# Designing a minibinder against sigma-70

The target is RNA polymerase subunit sigma-70 from Psychroflexus.

Target sequence: MILKSILLMNESQFINQFEIVQPKMYRLAKRLLTSEDLAKDAVQEVMLKLWTKKDQLYKVNNPEAYAMTMIKNYAYDILKSKRHNHLELVQERVSDSEENAEEKLEKKQSLALLEKALDQMSYKDKTIIQLREIERFEFDQIAEILEMTPVNVRVSLSRARKKLHEKMKIILAQ

Starting binder: MVISSKLQKFLSNFKSTDVEEIDEKEDRRGLKLLFKIIMKMMNGGFDPDDFDDWDDLLEEELEEDRKRR

Folding the sequences together gives this model.
């Protein structure tokens, strides 16, 4: 009893392990796929895979980073397979904020401009911006998620930040 | 094997309206913060090639956000 119980992850332990990261997975998938339905499907697929291998997760250095890697790779695979199919995912409406009547118009327009700039970035640049600026992962965590060295994370993030700044500069001049 | 209703909802990514609203508020809060930092970088004369200032500005804004609560 004791040995098997120690090695097996029960339902409560699984939920507790992933409940904080699950919303972060959804937000990243939604940012990349620009579709609530596709993002929900991606999270569901990854969560099911994690549950299926739950008793092997004790070998993983950081299960939350592992989950983020899985959702990133799932989204990347979808984006790679749809590059030939044009802008279908890019143009799908992720503009819920534009339809919210309760928001102040000025703030709503500011966020819409930022989202427009983000939409012009590559999916890899979107990912590192999301992980650092929105989800507030530490550099070592981002390095683990992106399978990069911490030095390369800093370089890649710096380049992504410069690109976003330049795109915002252009958009605001229009 | 029988799984609980709670786990089933968790695995299926079923979200109540309240949970979805919380997730959207967190995304908007992050975007607002990012927008503020970009505007400070543009208007404050910071060197776009020296993005060490970016993390300093981010920490500043996070600290001010905590104080308003």
């Amino acid at each position: 009893m004791i040995l098997k119980s120690i090695l097996l992850m029960n339902e409560s332990q699984f939920i507790n392990q992933f409940e904080i990261v699950q919303p972060k997975m959804y937000r990243l998938a939604k940012r990349l796929l620009t579709s609530e339905d596709l993002a929900k499907d991606a999270v569901q697929e990854v969560m099911l895979k994690l549950w299926t291998k739950k008793d092997q997760l004790y070998k993983v250095n950081n299960p939350e980073a592992y989950a983020m890697t899985m959702i990133k790779n799932y989204a990347y695979d979808i984006l790679k397979s749809k590059r030939h199919n044009h802008l279908e995912l890019v143009q799908e409406r992720v503009s819920d904020s534009e339809e919210n009547a309760e928001e102040k118009l000025e703030k709503k327009q500011s966020l819409a401009l930022l989202e427009k700039a983000l939409d012009q970035m590559s999916y890899k640049d979107k990912t590192i911006i999301q992980l650092r600026e929105i989800e507030r992962f530490e550099f070592d965590q981002i390095a683990e998620i992106l399978e990069m060295t911490p030095v390369n994370v800093r370089v890649s993030l710096s380049r992504a930040r410069k690109k976003l700044h330049e795109k915002m500069k252009i958009i605001l001049a229009q | 094997m029988v799984i609980s209703s709670k786990l089933q909802k968790f695995l299926s990514n079923f979200k109540s309206t309240d949970v979805e609203e919380i997730d959207e508020k967190e995304d908007r809060r992050g975007l607002k913060l990012l927008f503020k930092i970009i505007m400070k970088m543009m208007n404050g004369g910071f060197d776009p090639d020296d993005f060490d200032d970016w993390d300093d500005l981010l920490e500043e804004e996070l600290e001010e956000d905590r104080k308003r609560r």

All structures and binding changes here are computational predictions, not measurements.

## Round 1: Leu7Phe/Leu31His

In the binder's first helix, Leu7 rests against target Glu11, Phe14, Ile15 and Trp51. In its second, Leu31 meets target Leu114, Glu115 and Ile134. Against the starting design, the variant is predicted to bind more weakly.

Phe7 loses target Ile15. His31 hydrogen-bonds to target Arg31 and Glu115 but leaves Ile134, and nearby salt bridges break. The new bonds probably cannot repay these losses.

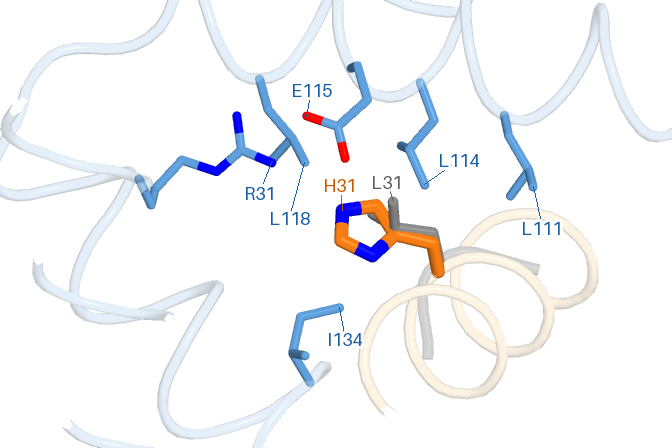
Leu31His near target Arg31, Glu115 and Ile134, with the old side chain gray, the new one orange and target residues blue. Only one of the repeated predictions is pictured each time, with dashes for its possible hydrogen bonds; the text follows the consensus of the predictions, so the two can differ.

## Round 2: Leu7Ile/Glu26Ser/Leu31Asn/Glu59Gln

The same leucines change, along with Glu26, which grazes target Arg27, and third-helix Glu59, which pairs with target Arg136. According to the structural model, these substitutions decrease binding.

Ile7 loses target Phe14, Asn31 loses target Ile134, and Gln59 gives up the salt bridge. Reduced nonpolar packing and charge pairing may both contribute.

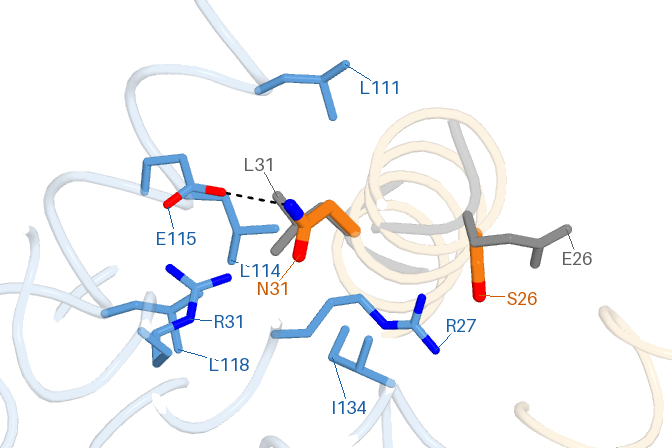
Leu31Asn/Glu26Ser near target Arg27, Leu114 and Glu115.

## Round 3: Leu7Trp/Asp49Trp/Trp54Gln/Leu62Glu

Besides Leu7, this round replaces loop residue Asp49, paired with target Lys162, and third-helix Trp54 and Leu62, which between them cover target Glu133, Arg161 and Arg136. The substitutions likely make a far looser binder.

The variant cannot be placed reliably on the target, so contacts offer no explanation.

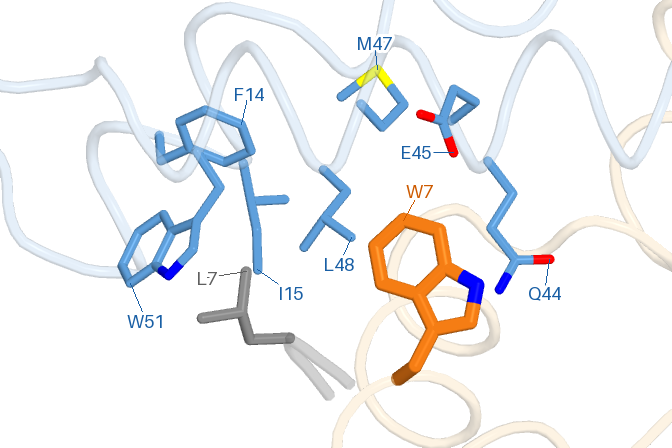
Leu7Trp laid onto the earlier design's pose, near target Phe14, Met47 and Trp51.

## Round 4: Ser4Leu/Gly30Val/Pro48Arg

In the binder's loops, Ser4 hydrogen-bonds to target Glu11 and Pro48 leans on target His165. Second-helix Gly30 skims target Ile134. Predicted binding is much weaker than for the working design, still the starting sequence.

Val30 packs against target Ile134, but both loop positions disengage and the first helix loses packing. Leucine's lack of a hydroxyl may explain part of this.

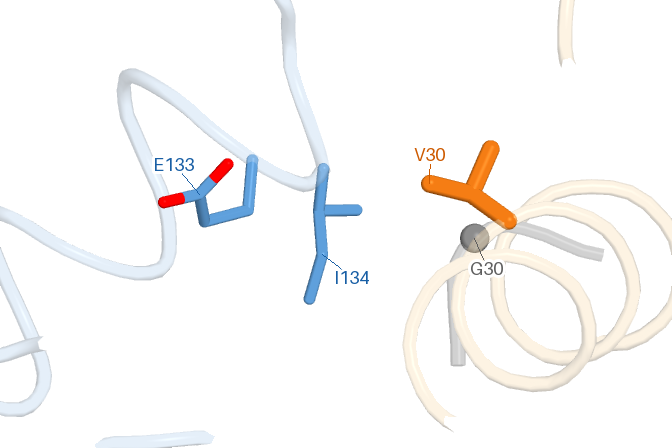
Gly30Val beside target Glu133 and Ile134.

## Round 5: Phe14Leu/Asp23Ile/Asp49Glu

The binder's first-helix Phe14 has no stable partner, while second-helix Asp23 and loop Asp49 form salt bridges to target Arg27 and Lys162, respectively. In the model, the substitutions increase binding, and all are carried forward.

Leu14 reaches target Gln22, Tyr26 and Val43, and Ile23 covers target Pro23, Tyr26 and Arg27. Glu49 keeps its bridge and adds a backbone hydrogen bond with target Ser158. Burying the tyrosine ring plausibly helps, though no substitution is isolated.

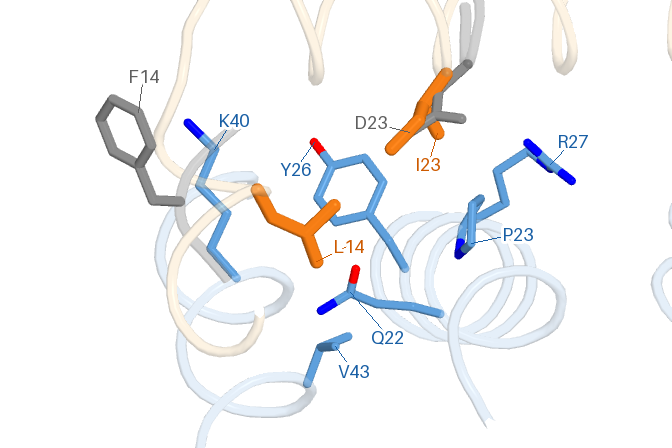
Phe14Leu/Asp23Ile around target Pro23, Tyr26 and Val43.

## Round 6: Leu31Ile/Leu34Tyr/Asp55Asn

Leu31 and Leu34 share target Leu114, while third-helix Asp55 pairs with target Arg132 and Arg161. The result is likely a looser binder than the new working design.

Ile31 trades target Glu115 for Leu111, and Tyr34 adds target Ile129. Neutral Asn55 cannot form the salt bridges, a plausible cost.

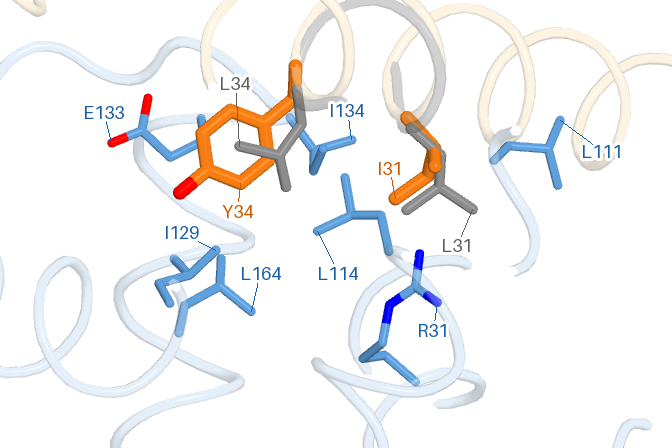
Leu31Ile/Leu34Tyr near target Leu111, Leu114 and Ile129.

## Round 7: Leu33Ile/Leu62Ile

Second-helix Leu33 makes no lasting contact, and Leu62 lies against target Arg136. The variant is predicted to bind more tightly and becomes the working design.

Ile62 keeps that contact, and Ile33 just brushes the same arginine. These small differences do not explain the gain.

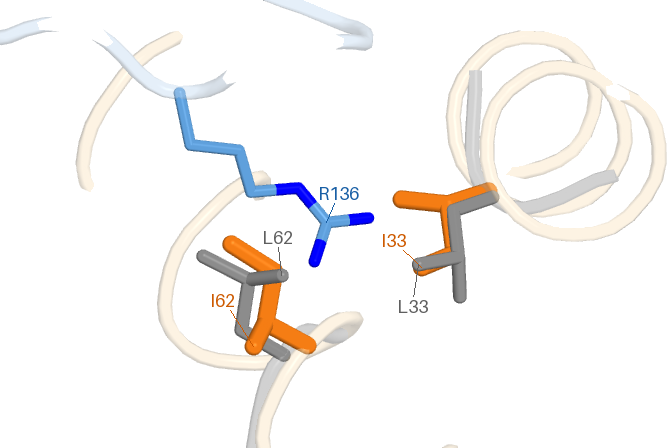
Leu33Ile/Leu62Ile beside target Arg136.

## Round 8: Leu11Ile/Ser12Asn/Gly30Gln

First-helix Leu11 touches target Met47 and Leu48, Ser12 hydrogen-bonds to target Gln44, and Gly30 grazes target Ile134 and Arg136. According to the model, binding is about unchanged, so the working design stays.

Ile11 and Asn12 preserve those contacts, and Gln30 packs against target Ile134 and bonds to Arg136. Binder Leu14 loses target Gln22, so gains and losses may cancel.

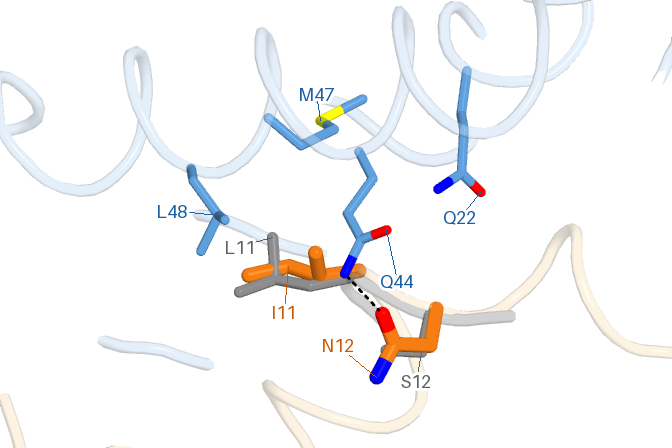
Leu11Ile/Ser12Asn near target Gln44, Met47 and Leu48.

## Round 9: Leu7Glu/Phe10Ile

Leu7 touches target Glu11, Phe14 and Trp51. One turn along, Phe10 nestles among target Phe14, Ile15, Phe18, Glu19, Gln22 and Met47. The pair of substitutions likely loosens binding.

Ile10 retains only target Phe14, and Glu7 lies against target Leu48 and Trp51. Removing the ring and placing a charge on nonpolar surface could both hurt.

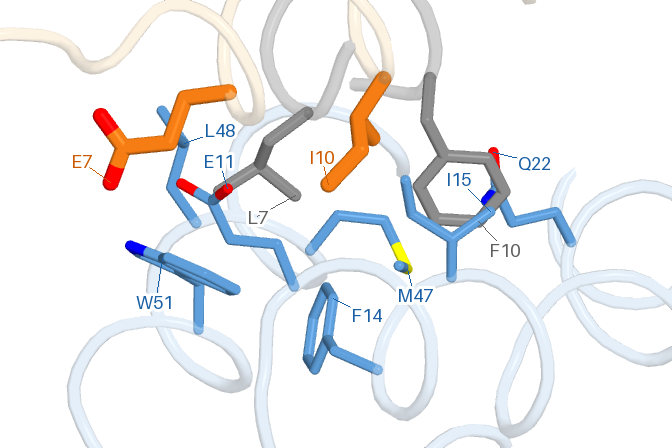
Leu7Glu/Phe10Ile near target Phe14, Leu48 and Trp51.

## Round 10: Phe10Leu/Asp27Leu/Ile38Val/Leu58Asn

Phe10 changes again. In the second helix, Asp27 pairs with target Arg31 and Ile38 meets target Leu164 and Met168; in the third, Leu58 skims target Arg132, Glu133 and Arg161. Compared with the working design, predicted binding is weaker.

Val38 keeps its partners, and Asn58 hydrogen-bonds to target Glu133 and Arg136. However, Leu10 misses target Phe18 and Gln22, and Leu27 forfeits the salt bridge, probably outweighing those bonds.

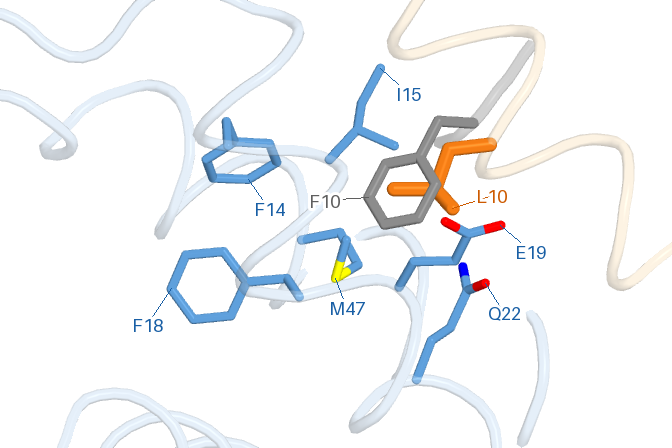
Phe10Leu among target Phe14, Phe18, Gln22 and Met47.

## Round 11: Ile23Gln/Leu58Tyr

Ile23 covers target Pro23, Tyr26 and Arg27, while Leu58 makes only glancing contacts around target Glu133. The model shows a large decrease in binding.

Tyr58 gains packing and a hydrogen bond at target Arg136, but Gln23 loses target Arg27, and binder Ser12, Asn13 and Glu20 lose hydrogen bonds. A polar residue at position 23 may unsettle that region, although the tyrosine could also contribute.

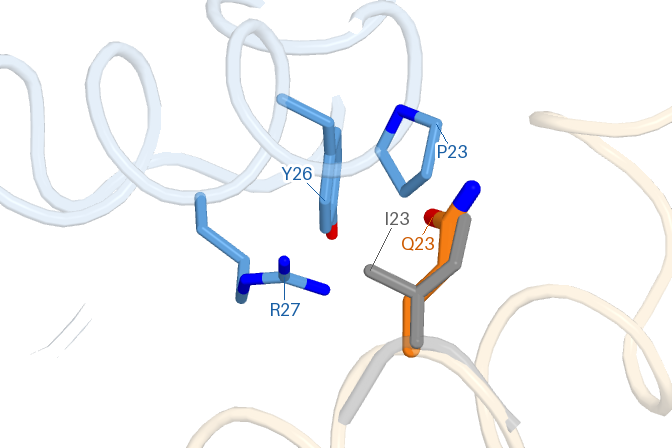
Ile23Gln beside target Pro23, Tyr26 and Arg27.

## Round 12: Leu14Pro/Ile23Thr/Glu24Gln/Arg28Glu

Leu14, Ile23 and Glu24 all contact target Tyr26. Glu24 also pairs with target Lys30, and Arg28 rests on target Leu111. These substitutions likely give a looser binder.

Pro14 keeps only target Tyr26, Thr23 keeps only target Arg27, and Gln24 loses its hydrogen bond and salt bridge. Thinner packing probably matters, and proline may strain the first helix.

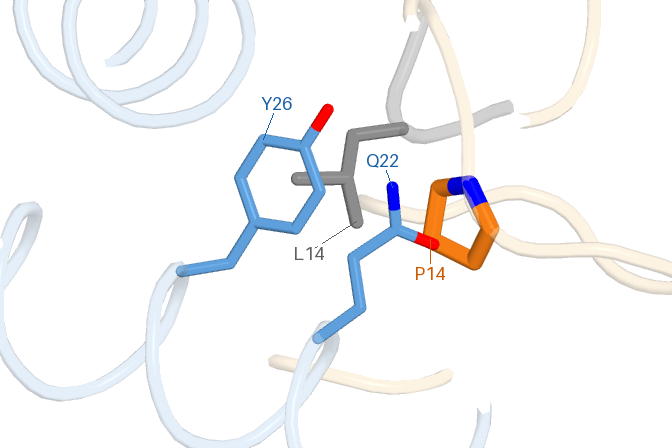
Leu14Pro near target Gln22 and Tyr26, with the old binder laid onto the new pose.

## Round 13: Leu14Gly/Leu31Gln/Asp55Glu

Leu14 sits against target Tyr26 and Val43, Leu31 against target Leu114 and Ile134, and Asp55 bridges target Arg132 and Arg161. The variant is expected to bind far more weakly than the working design.

No dependable structure of the complex emerges. Removing both leucines' nonpolar bulk is a possible cause, but no contacts confirm it.

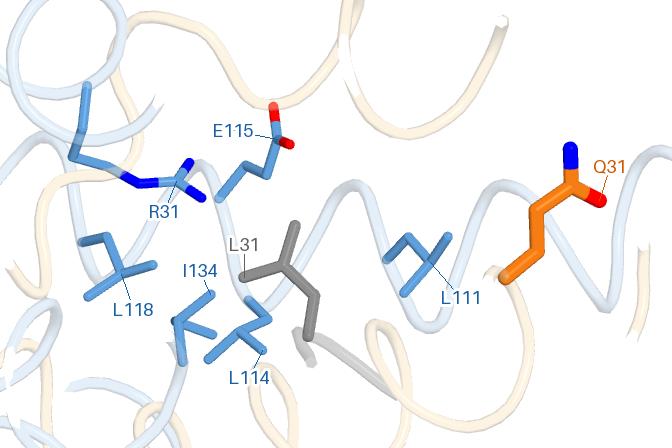
Leu31Gln laid onto the earlier design's pose, near target Leu114 and Ile134.

## Round 14: Leu34Tyr/Asp55Glu

Leu34 contacts target Leu114, Glu133 and Leu164, and Asp55 holds target Arg132 and Arg161. According to the model, the substitutions decrease binding.

Tyr34 again adds target Ile129. Glu55 keeps its bridges but approaches negatively charged target Glu133, against which binder Trp54 no longer packs. Crowding by tyrosine could disturb this area, consistent with round 6.

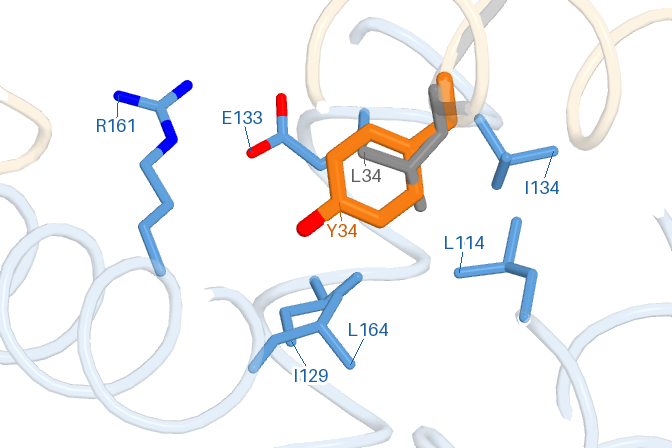
Leu34Tyr among target Leu114, Ile129, Glu133 and Leu164.

## Round 15: Thr17Glu/Glu20Leu/Asp55Glu/Leu58Phe

Early in the second helix, Thr17 has no steady partner, and Glu20 bonds to target Tyr26 and Lys40 while lying near like-charged Glu36. Asp55 and Leu58 face target Arg132 and Arg161. The substitutions likely make a tighter binder, and all enter the working design.

Leu20 packs against target Tyr26, Glu36 and Lys40, though Glu17 now nears that glutamate. Glu55 adds a bridge to target Arg136 and touches Phe139, while Phe58 covers target Glu133 and Arg136. Broader packing and charge pairing may share the credit.

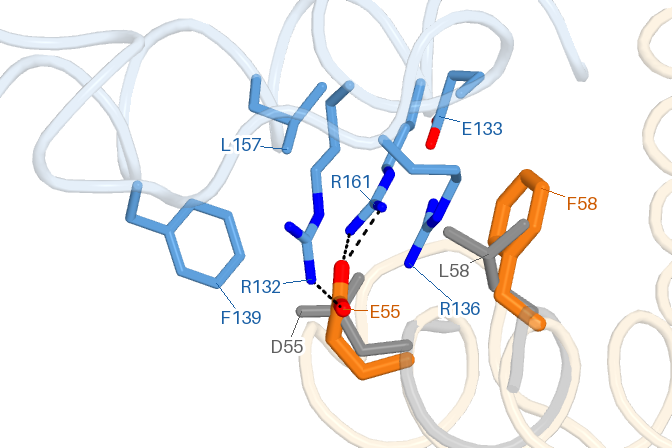
Asp55Glu/Leu58Phe near target Arg132, Glu133, Arg136 and Arg161.

## Round 16: Phe10Asn/Glu17His/Ile23Gln/Pro48Thr

Phe10 fills the site around target Phe18, Glu17 neighbors target Glu36, Ile23 holds target Arg27, and Pro48 touches target His165. Against the updated working design, predicted binding is much weaker.

Asn10 keeps only target Ile15 and Gln22, and Gln23 again loses target Arg27. His17 has no stable contact, while Thr48 keeps its partner. Putting polar amides at nonpolar anchors is the likeliest cause.

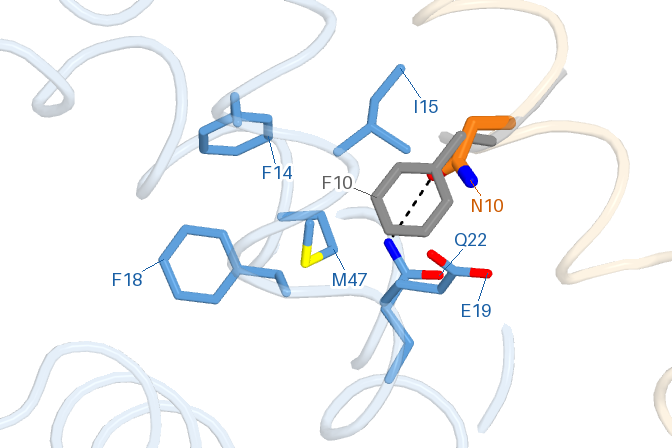
Phe10Asn among target Ile15, Phe18 and Gln22.

## Round 17: Lys6Gln/Leu20Tyr/Leu31Ala/Phe58Met

First-helix Lys6 touches target Ile15, Leu20 and Phe58 pack as in round 15, and Leu31 spans target Arg31, Leu114, Glu115 and Ile134. In the model, binding decreases sharply.

Ala31 scarcely reaches the target, Tyr20 loses target Glu36, Met58 loses target Arg136, and binder Phe10 loosens too. The gap left by alanine probably contributes.

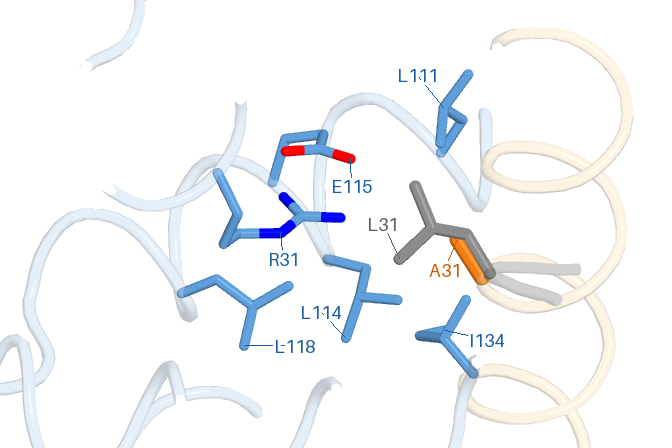
Leu31Ala near target Leu111, Leu114 and Ile134.

## What this target wants from a binder

The best design comes from round 15 and is predicted to bind far more tightly than the start. It carries Phe14Leu/Thr17Glu/Glu20Leu/Asp23Ile/Leu33Ile/Asp49Glu/Asp55Glu/Leu58Phe/Leu62Ile.

Final binder: MVISSKLQKFLSNLKSEDVLEIIEKEDRRGLKILFKIIMKMMNGGFDPEDFDDWEDLFEEEIEEDRKRR

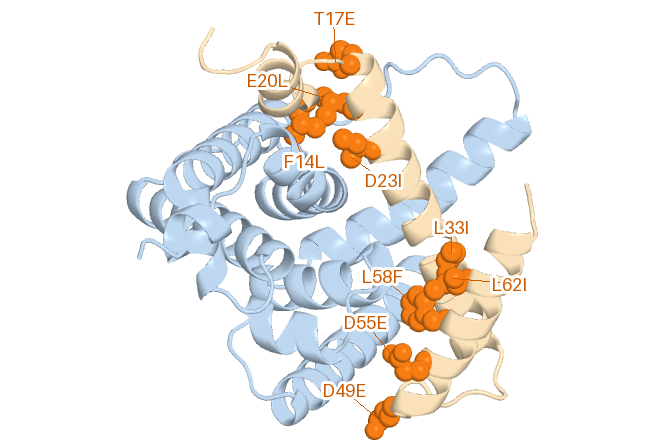
The final complex, with the target pale blue, the binder pale orange and side chains that differ from the start as orange spheres.

The predictions favor nonpolar anchors along the binder's first two helices. These are Leu7 and aromatic Phe10 beside target Phe14; Leu14, Leu20 and Ile23 around target Tyr26; and Leu31 and Leu34 on target Leu114. Binder Phe35, Ile38 and Met42 extend this surface to target Met168, though their preferences are little explored.

Basic target patches favor acidic partners: Asp27 for target Arg31, Glu49 for target Lys162, and Glu55 for target Arg132, Arg136 and Arg161. Binder Trp54, Phe58 and Ile62 pack alongside.

The predictions argue against shrinking binder position 10, placing polar residues at 23 or 31, or using alanine at 31, glycine or proline at 14, or tyrosine at 34. Because every round combines substitutions, these preferences remain inferences. Asp55Glu appears in both losing and winning variants, so each substitution is best judged with those that accompany it.